# Nanobody variants against a bacterial YdhG-like domain-containing protein

Target, a YdhG-like domain-containing protein: MTTMDDLSRIADEVKALAKEIEPGLAFEPKYGGEVMVPDPEAPKAFVGGVFVYKDHVSVEFSQGAELEDPKGHLEGKGKARRHLKLHATDDIEGKDLASFLRQVLR

Starting nanobody, numbered sequentially along the chain: QVQLQESGGGLVQPGGSLRLSCAASGYTKDLDNMNWVRQAPGEGREWVSGINFVINKTYYADSVKGRFTIARDNVKNTLYLLMDSLKSDDTAVYYCARLDMFDIDSGDGIYWGQGTQVTVSS

Folding the sequences together gives this model.
Amino acid sequence: MTTMDDLSRIADEVKALAKEIEPGLAFEPKYGGEVMVPDPEAPKAFVGGVFVYKDHVSVEFSQGAELEDPKGHLEGKGKARRHLKLHATDDIEGKDLASFLRQVLR
Amino acid sequence: QVQLQESGGGLVQPGGSLRLSCAASGYTKDLDNMNWVRQAPGEGREWVSGINFVINKTYYADSVKGRFTIARDNVKNTLYLLMDSLKSDDTAVYYCARLDMFDIDSGDGIYWGQGTQVTVSS
């Protein structure tokens, strides 16, 4: 069971982890959530985003199909875009979010 | 299905104000976000503002931050965009939309209105 406060906490922890991995990362508001902008001087070159839904937080990866995902945690049927659904804070570690973020942000 | 209908557009002088409305009808109980998107002639679509109903958070593009306000009337199922300090660059057709993730140009799971014209004449 996931509350509004729990979802906000998950989203905040995702952003904190991403900033820990890449301290220069910016989050820009877009599409009703926030997109990850590795170079703040090139905001249109965002690489993913963090979006809150009714029962989960989705971490989107614009080129997610190219990521190493040996345990199959990423979801999505699109040509390039994939996402990771987080229903609780334990999913951040349990679904290897840091691994995907390191692949995208470095 | 959800039906969206925008209204409130018109002709206004620079520095003026308008309030856009978006009436939502049909099967609206599962709406989790609503957005304003605009398209100027010959341009691609530009996301303007959004509200996430799950966490009650509002978002604005840098180009409109401080000038535009998004709000919802919970009773009437109506979304508003209050536009102040309008500039010629704001001239566009404004759409309200439910977006599926951050893909403004794709169609899956997206509901769009018919649009309402805003013209800021200098």

All structures and outcomes here are computational predictions, and none has been confirmed by experiment.

## Variant 1: D32I

Asp32, in the nanobody's CDR1, only grazes the target's Tyr53 and Lys54. Replacing it with isoleucine is computed to be neutral, so the starting design stays. Ile32 rests against both target residues, but the added contact brings no evident gain.

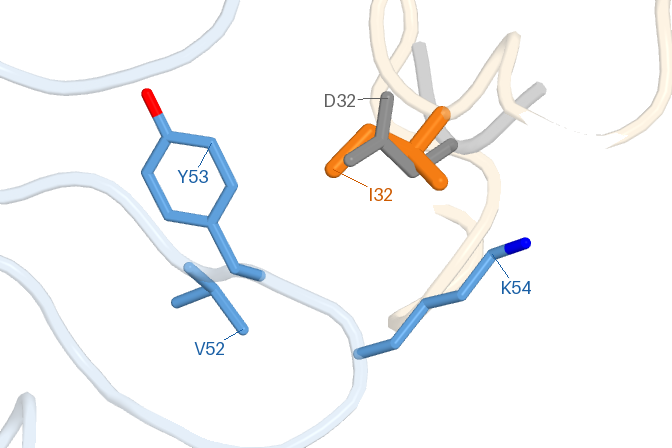
D32I beside target Val52, Tyr53 and Lys54, with the old side chain gray, the new one orange and target residues blue. Dashes in these pictures mark polar contacts in a single prediction; only those that persist from model to model count as bonds in the text.

## Variant 2: I55L

Ile55 in CDR2 lies against the target's Met4 and Val52. Leucine is computed to be favorable and is carried forward. Leu55 keeps only the Val52 contact, while binder Asp32 gains a hydrogen bond to the backbone of target Lys54. Moving the side chain's branch point may let the neighboring loops settle better.

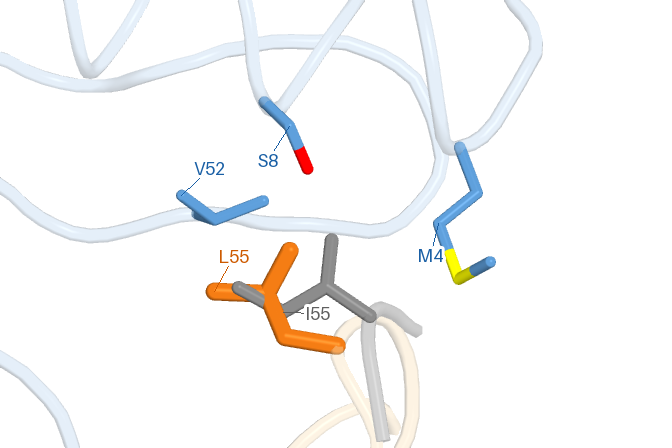
I55L with target Met4, Ser8 and Val52.

## Variant 3: F102M

In the best design so far, Phe102 of CDR3 leans on target Tyr31. The change to methionine is computed to make little difference and is not kept. Met102 has no consistent contact with the target, which suggests that the ring contributes little in this design.

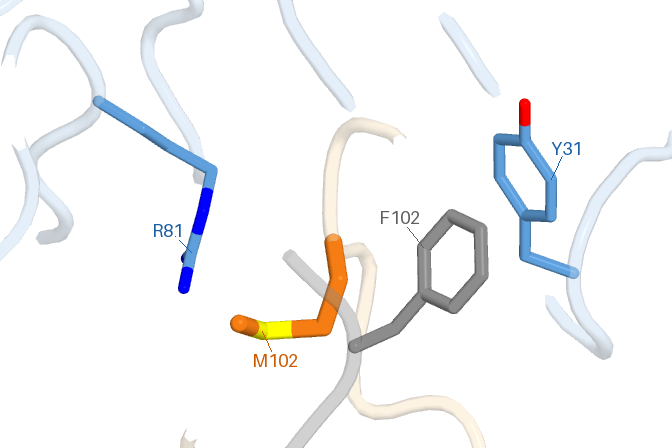
F102M with target Tyr31 and Arg81.

## Variant 4: D100A

Asp100 in CDR3 makes only marginal contact with target Tyr53. Alanine is computed to be neutral, and aspartate stays. Ala100 sits just as loosely against Tyr53, so the carboxylate probably does little at the interface.

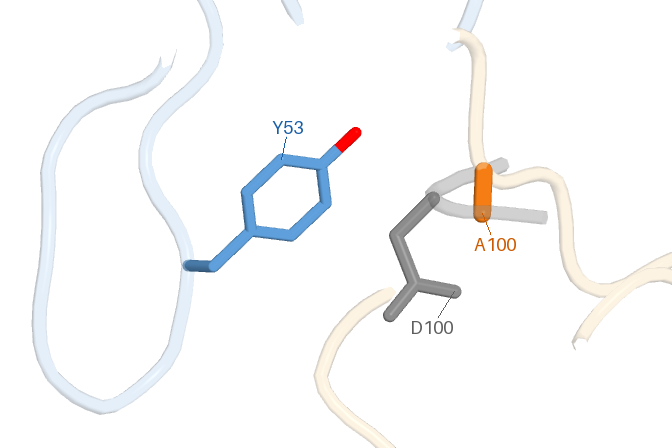
D100A with target Tyr53.

## Variant 5: D32L

Binder Asp32 now rests on target Tyr53 and hydrogen-bonds to the backbone of Lys54. Leucine here is computed to be strongly unfavorable and is dropped. The complex cannot be modelled reliably, so there are no new contacts to read. A bulky nonpolar group may fit poorly beside the target's backbone.

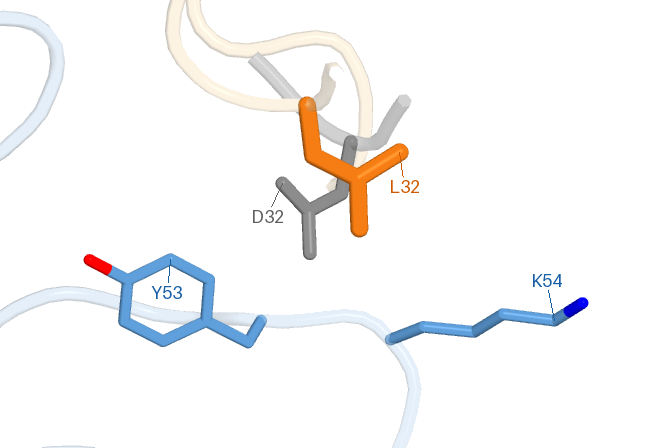
D32L with target Tyr53 and Lys54.

## Variant 6: N35S

Asn35 in CDR1 forms a hydrogen bond with the backbone of target Gly32. Serine is computed to be unfavorable, so asparagine remains. Ser35 makes no lasting contact with the target, probably because it is too short to reach the same backbone.

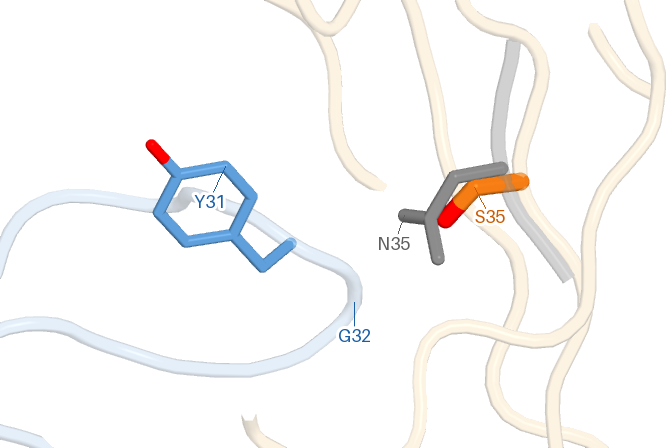
N35S with target Tyr31 and Gly32.

## Variant 7: L55K and Y59D

Two CDR2 residues change together: Leu55, which touches target Val52, and Tyr59, which covers target Pro29, Gly32 and Gly33. The pair is computed to be strongly unfavorable, and neither is kept. No dependable binding arrangement emerges. Putting charges at two packing sites is a plausible cause, but their separate effects are unknown.

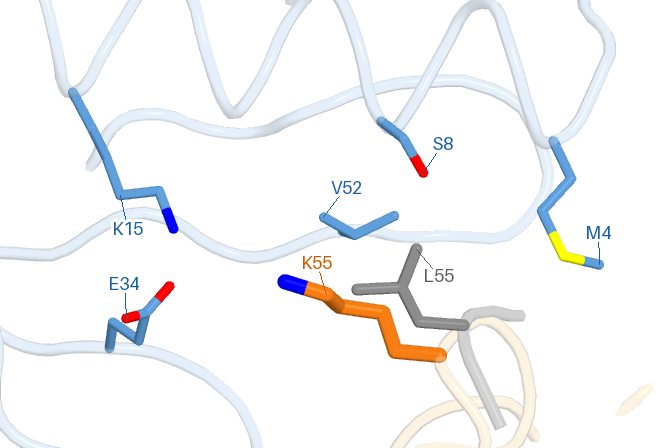
L55K with target Met4, Ser8, Lys15, Glu34 and Val52.

## Variant 8: D32I

Isoleucine again replaces binder Asp32, which this time has its contact with target Tyr53 and its bond to the Lys54 backbone. In this setting the mutation is computed to be unfavorable and is set aside. Ile32 contacts both residues but lacks the hydrogen bond. The starting design had no such bond to lose, which may explain why the same mutation was neutral there.

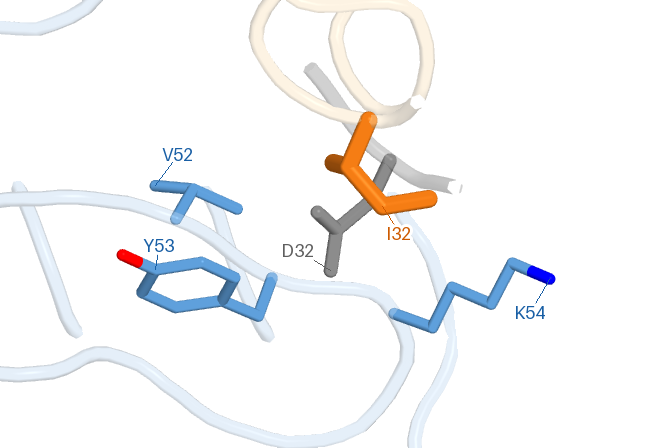
D32I with target Val52, Tyr53 and Lys54.

## Variant 9: D32A

Alanine removes the carboxylate of binder Asp32, the residue that meets target Tyr53 and the Lys54 backbone. The result is computed to be unfavorable, and aspartate stays. Ala32 still touches Tyr53 but loses the hydrogen bond, suggesting that bulk is not the only concern here.

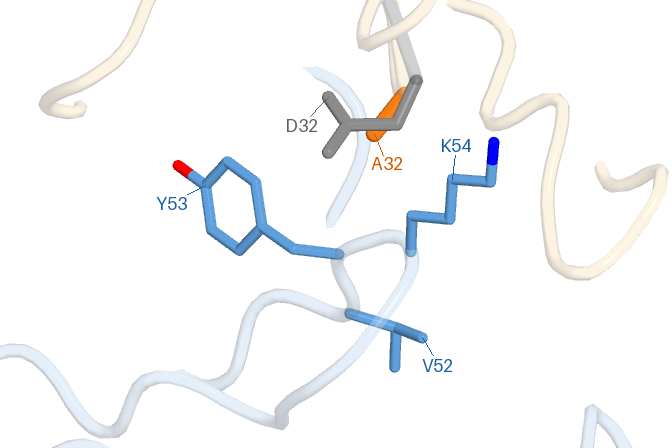
D32A with target Val52, Tyr53 and Lys54.

## Variant 10: Y59W

Tyr59 in CDR2 lies across target Pro29, Gly32 and Gly33. Enlarging it to tryptophan is computed to be unfavorable, so tyrosine is retained. The nanobody's placement becomes uncertain, leaving the new contacts unknown. The larger ring may not fit this proline and glycine surface.

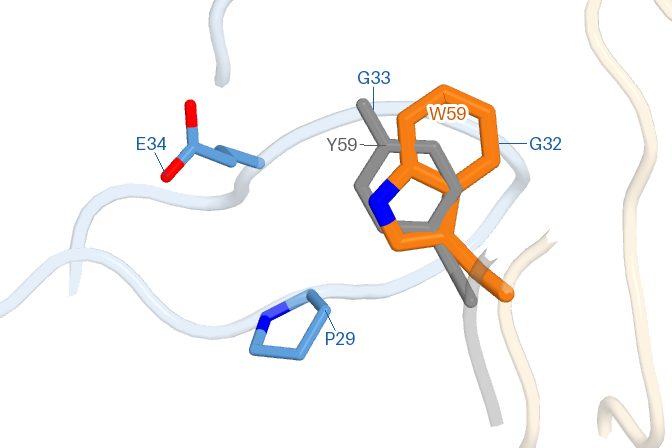
Y59W with target Pro29, Gly32, Gly33 and Glu34.

## Variant 11: D32P

Proline takes the place of binder Asp32, which contacts target Tyr53 and bonds to the Lys54 backbone. This variant is computed to be about level with the best design so far and is not adopted. Pro32 keeps the Tyr53 contact, but both it and binder Lys29 lose their hydrogen bonds to Lys54. The contacts do not explain the tolerance, though a stiffer loop might offset the losses.

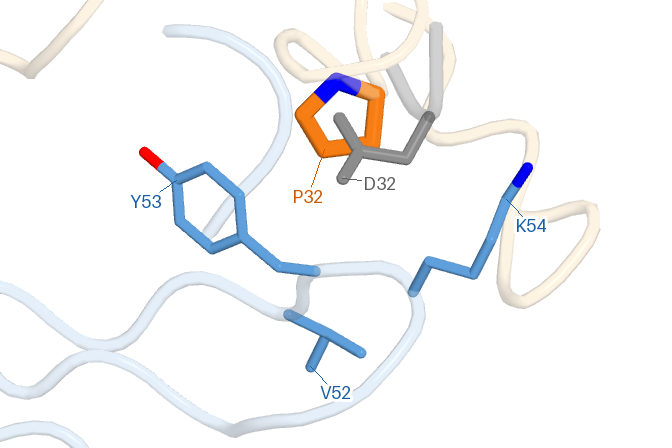
D32P with target Val52, Tyr53 and Lys54.

## Variant 12: K29E and N33I

In CDR1, Lys29 hydrogen-bonds through its backbone to target Lys54, and Asn33 just brushes target Tyr53. Together the mutations are computed to be favorable, and both join I55L.

Glu29 has little contact with Lys54, whereas Ile33 nestles against target Gly32, Phe51 and Tyr53. Binder Asn35 gains a hydrogen bond to the backbone of target Tyr31, and binder Val54 loses its contact with target Val52. Nonpolar packing against two aromatic rings could account for the gain, as could a negative charge near Lys54, but neither mutation is tested alone.

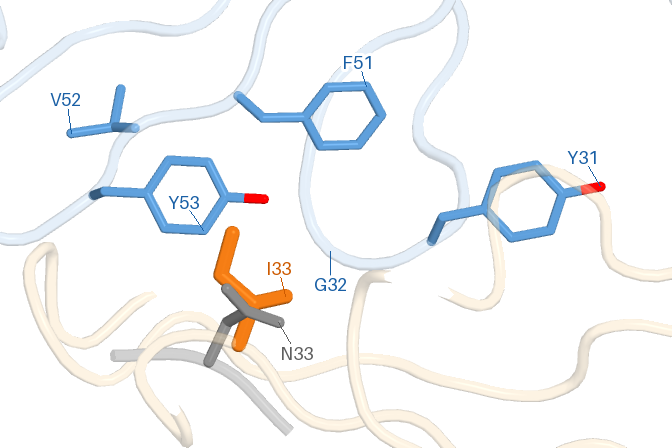
N33I with target Tyr31, Gly32, Phe51, Val52 and Tyr53.

## Variant 13: D32P

Binder Asp32 now lies against target Tyr53 and Lys54, forming both a backbone hydrogen bond and a salt bridge with the lysine. Proline is computed to be unfavorable this time and is discarded. Pro32 retains only the Tyr53 contact, and binder Phe102 comes away from target Phe46, Gly48 and Phe51. With Ile33 next door, a rigid residue may disturb how the whole nanobody sits.

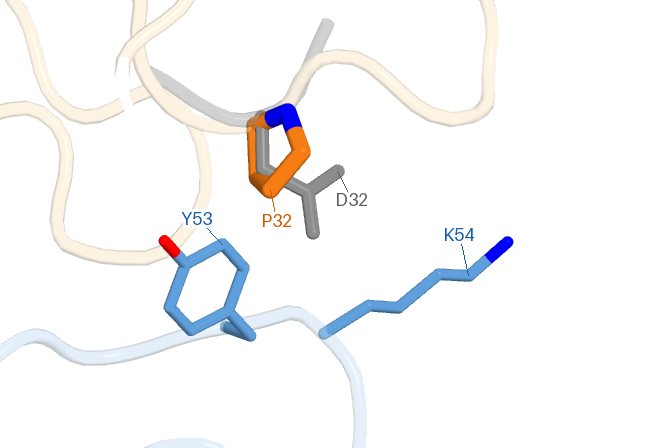
D32P with target Tyr53 and Lys54.

## Variant 14: F102W

In the best design so far, Phe102 of CDR3 sits among target Tyr31, Phe46, Gly48, Phe51, Glu60 and Arg81. Tryptophan is computed to be neutral, so phenylalanine stays. Trp102 occupies much the same site, trading Phe51 for Ser62, and the two changes may cancel.

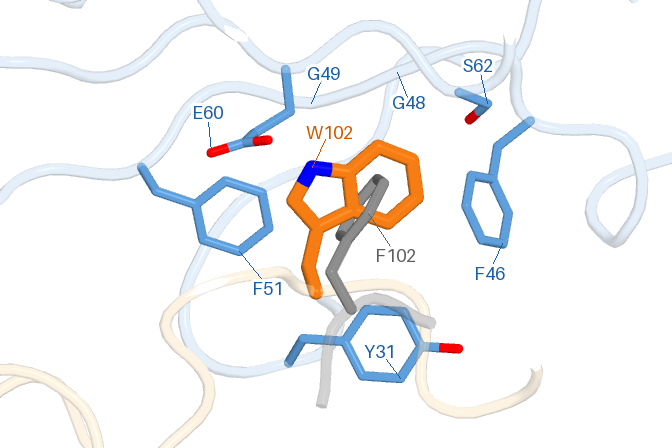
F102W with target Tyr31, Phe46, Gly48, Gly49, Phe51, Glu60 and Ser62.

## Variant 15: D103W

Asp103 in CDR3 forms a salt bridge with target Arg81. The switch to tryptophan is computed to be favorable and is kept. Trp103 settles against target Phe46, Gly48, Phe51, Glu60 and Arg81, taking over the first three from binder Phe102. A broad ring seems to fill this partly aromatic site better from position 103 than from 102, enough to outweigh the lost salt bridge.

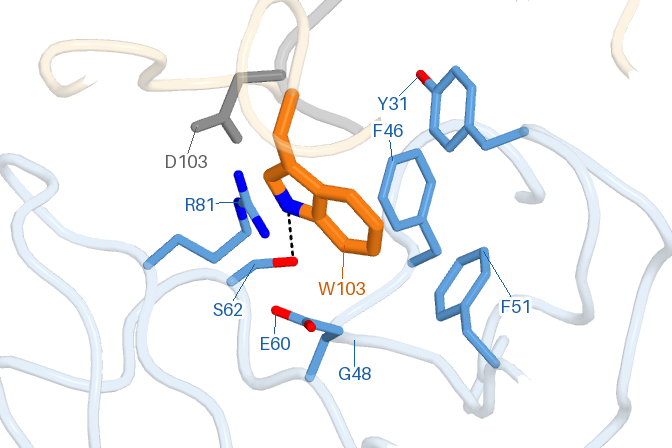
D103W with target Tyr31, Phe46, Gly48, Phe51, Glu60, Ser62 and Arg81.

## Variant 16: D32S

Binder Asp32 still touches target Tyr53 and Lys54, with a hydrogen bond and a salt bridge to the latter. Serine is computed to be favorable and is adopted.

Ser32 gives up the salt bridge and the packing against Lys54, but preserves the Tyr53 contact and the bond to the Lys54 backbone. Binder Asp30 comes to rest on Tyr53, although close to the like charge of target Asp55, and the backbone of binder Leu99 gains a hydrogen bond to target Arg81. A small hydrogen-bonding residue appears to matter more here than a charge.

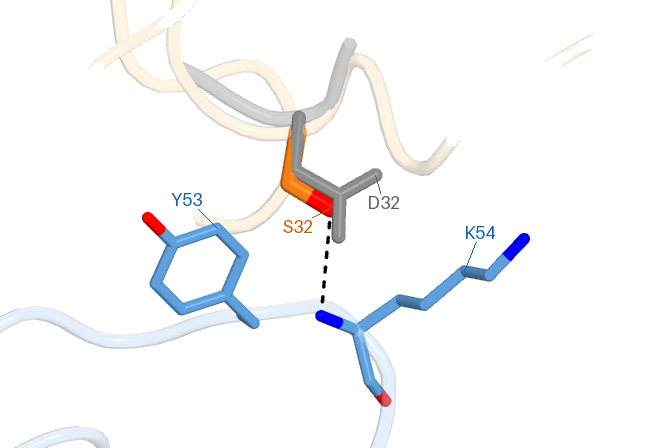
D32S with target Tyr53 and Lys54.

## K29E, D32S, N33I, I55L and D103W together

Variant 16 is the best design overall. Its combined mutations are computed to be strongly favorable relative to the start, and its interface is predicted with confidence.

Final sequence: QVQLQESGGGLVQPGGSLRLSCAASGYTEDLSIMNWVRQAPGEGREWVSGINFVLNKTYYADSVKGRFTIARDNVKNTLYLLMDSLKSDDTAVYYCARLDMFWIDSGDGIYWGQGTQVTVSS

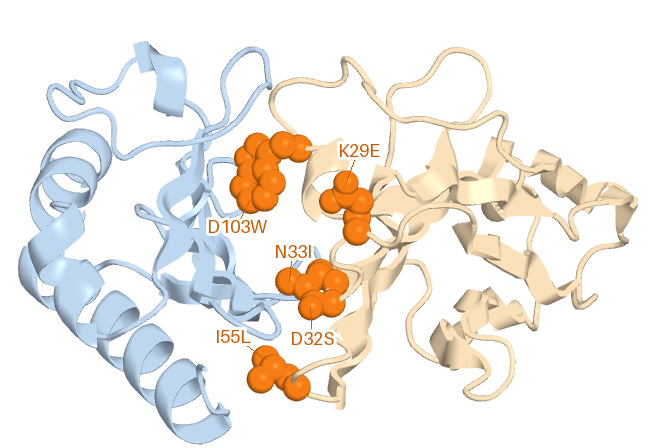
The final complex, with the target pale blue, the nanobody pale orange and side chains that differ from the start as orange spheres.

## What the predictions favor for this target

The predictions favor aromatic and aliphatic packing, supported by hydrogen bonds to the target's backbone. In CDR3, they prefer tryptophan at 103, which in the final model spans target Tyr31, Phe46, Gly48, Phe51, Glu60 and Arg81 and hydrogen-bonds to Ser62. Binder positions 100 and 102 tolerate the substitutions tried.

In CDR1, they favor a small polar serine at 32 for the target's Lys54 backbone, and asparagine at 35 to reach the backbone of target Tyr31 or Gly32. Isoleucine at 33, which meets target Phe51 and Tyr53, is supported only together with glutamate at 29. In CDR2, leucine at 55 suits target Val52, and tyrosine at 59 suits the surface around target Pro29.

The changes to avoid, on these predictions, are nonpolar residues at binder position 32 (neutral at best), shortening 35 to serine, enlarging 59 to tryptophan, and introducing charges at 55 and 59 together.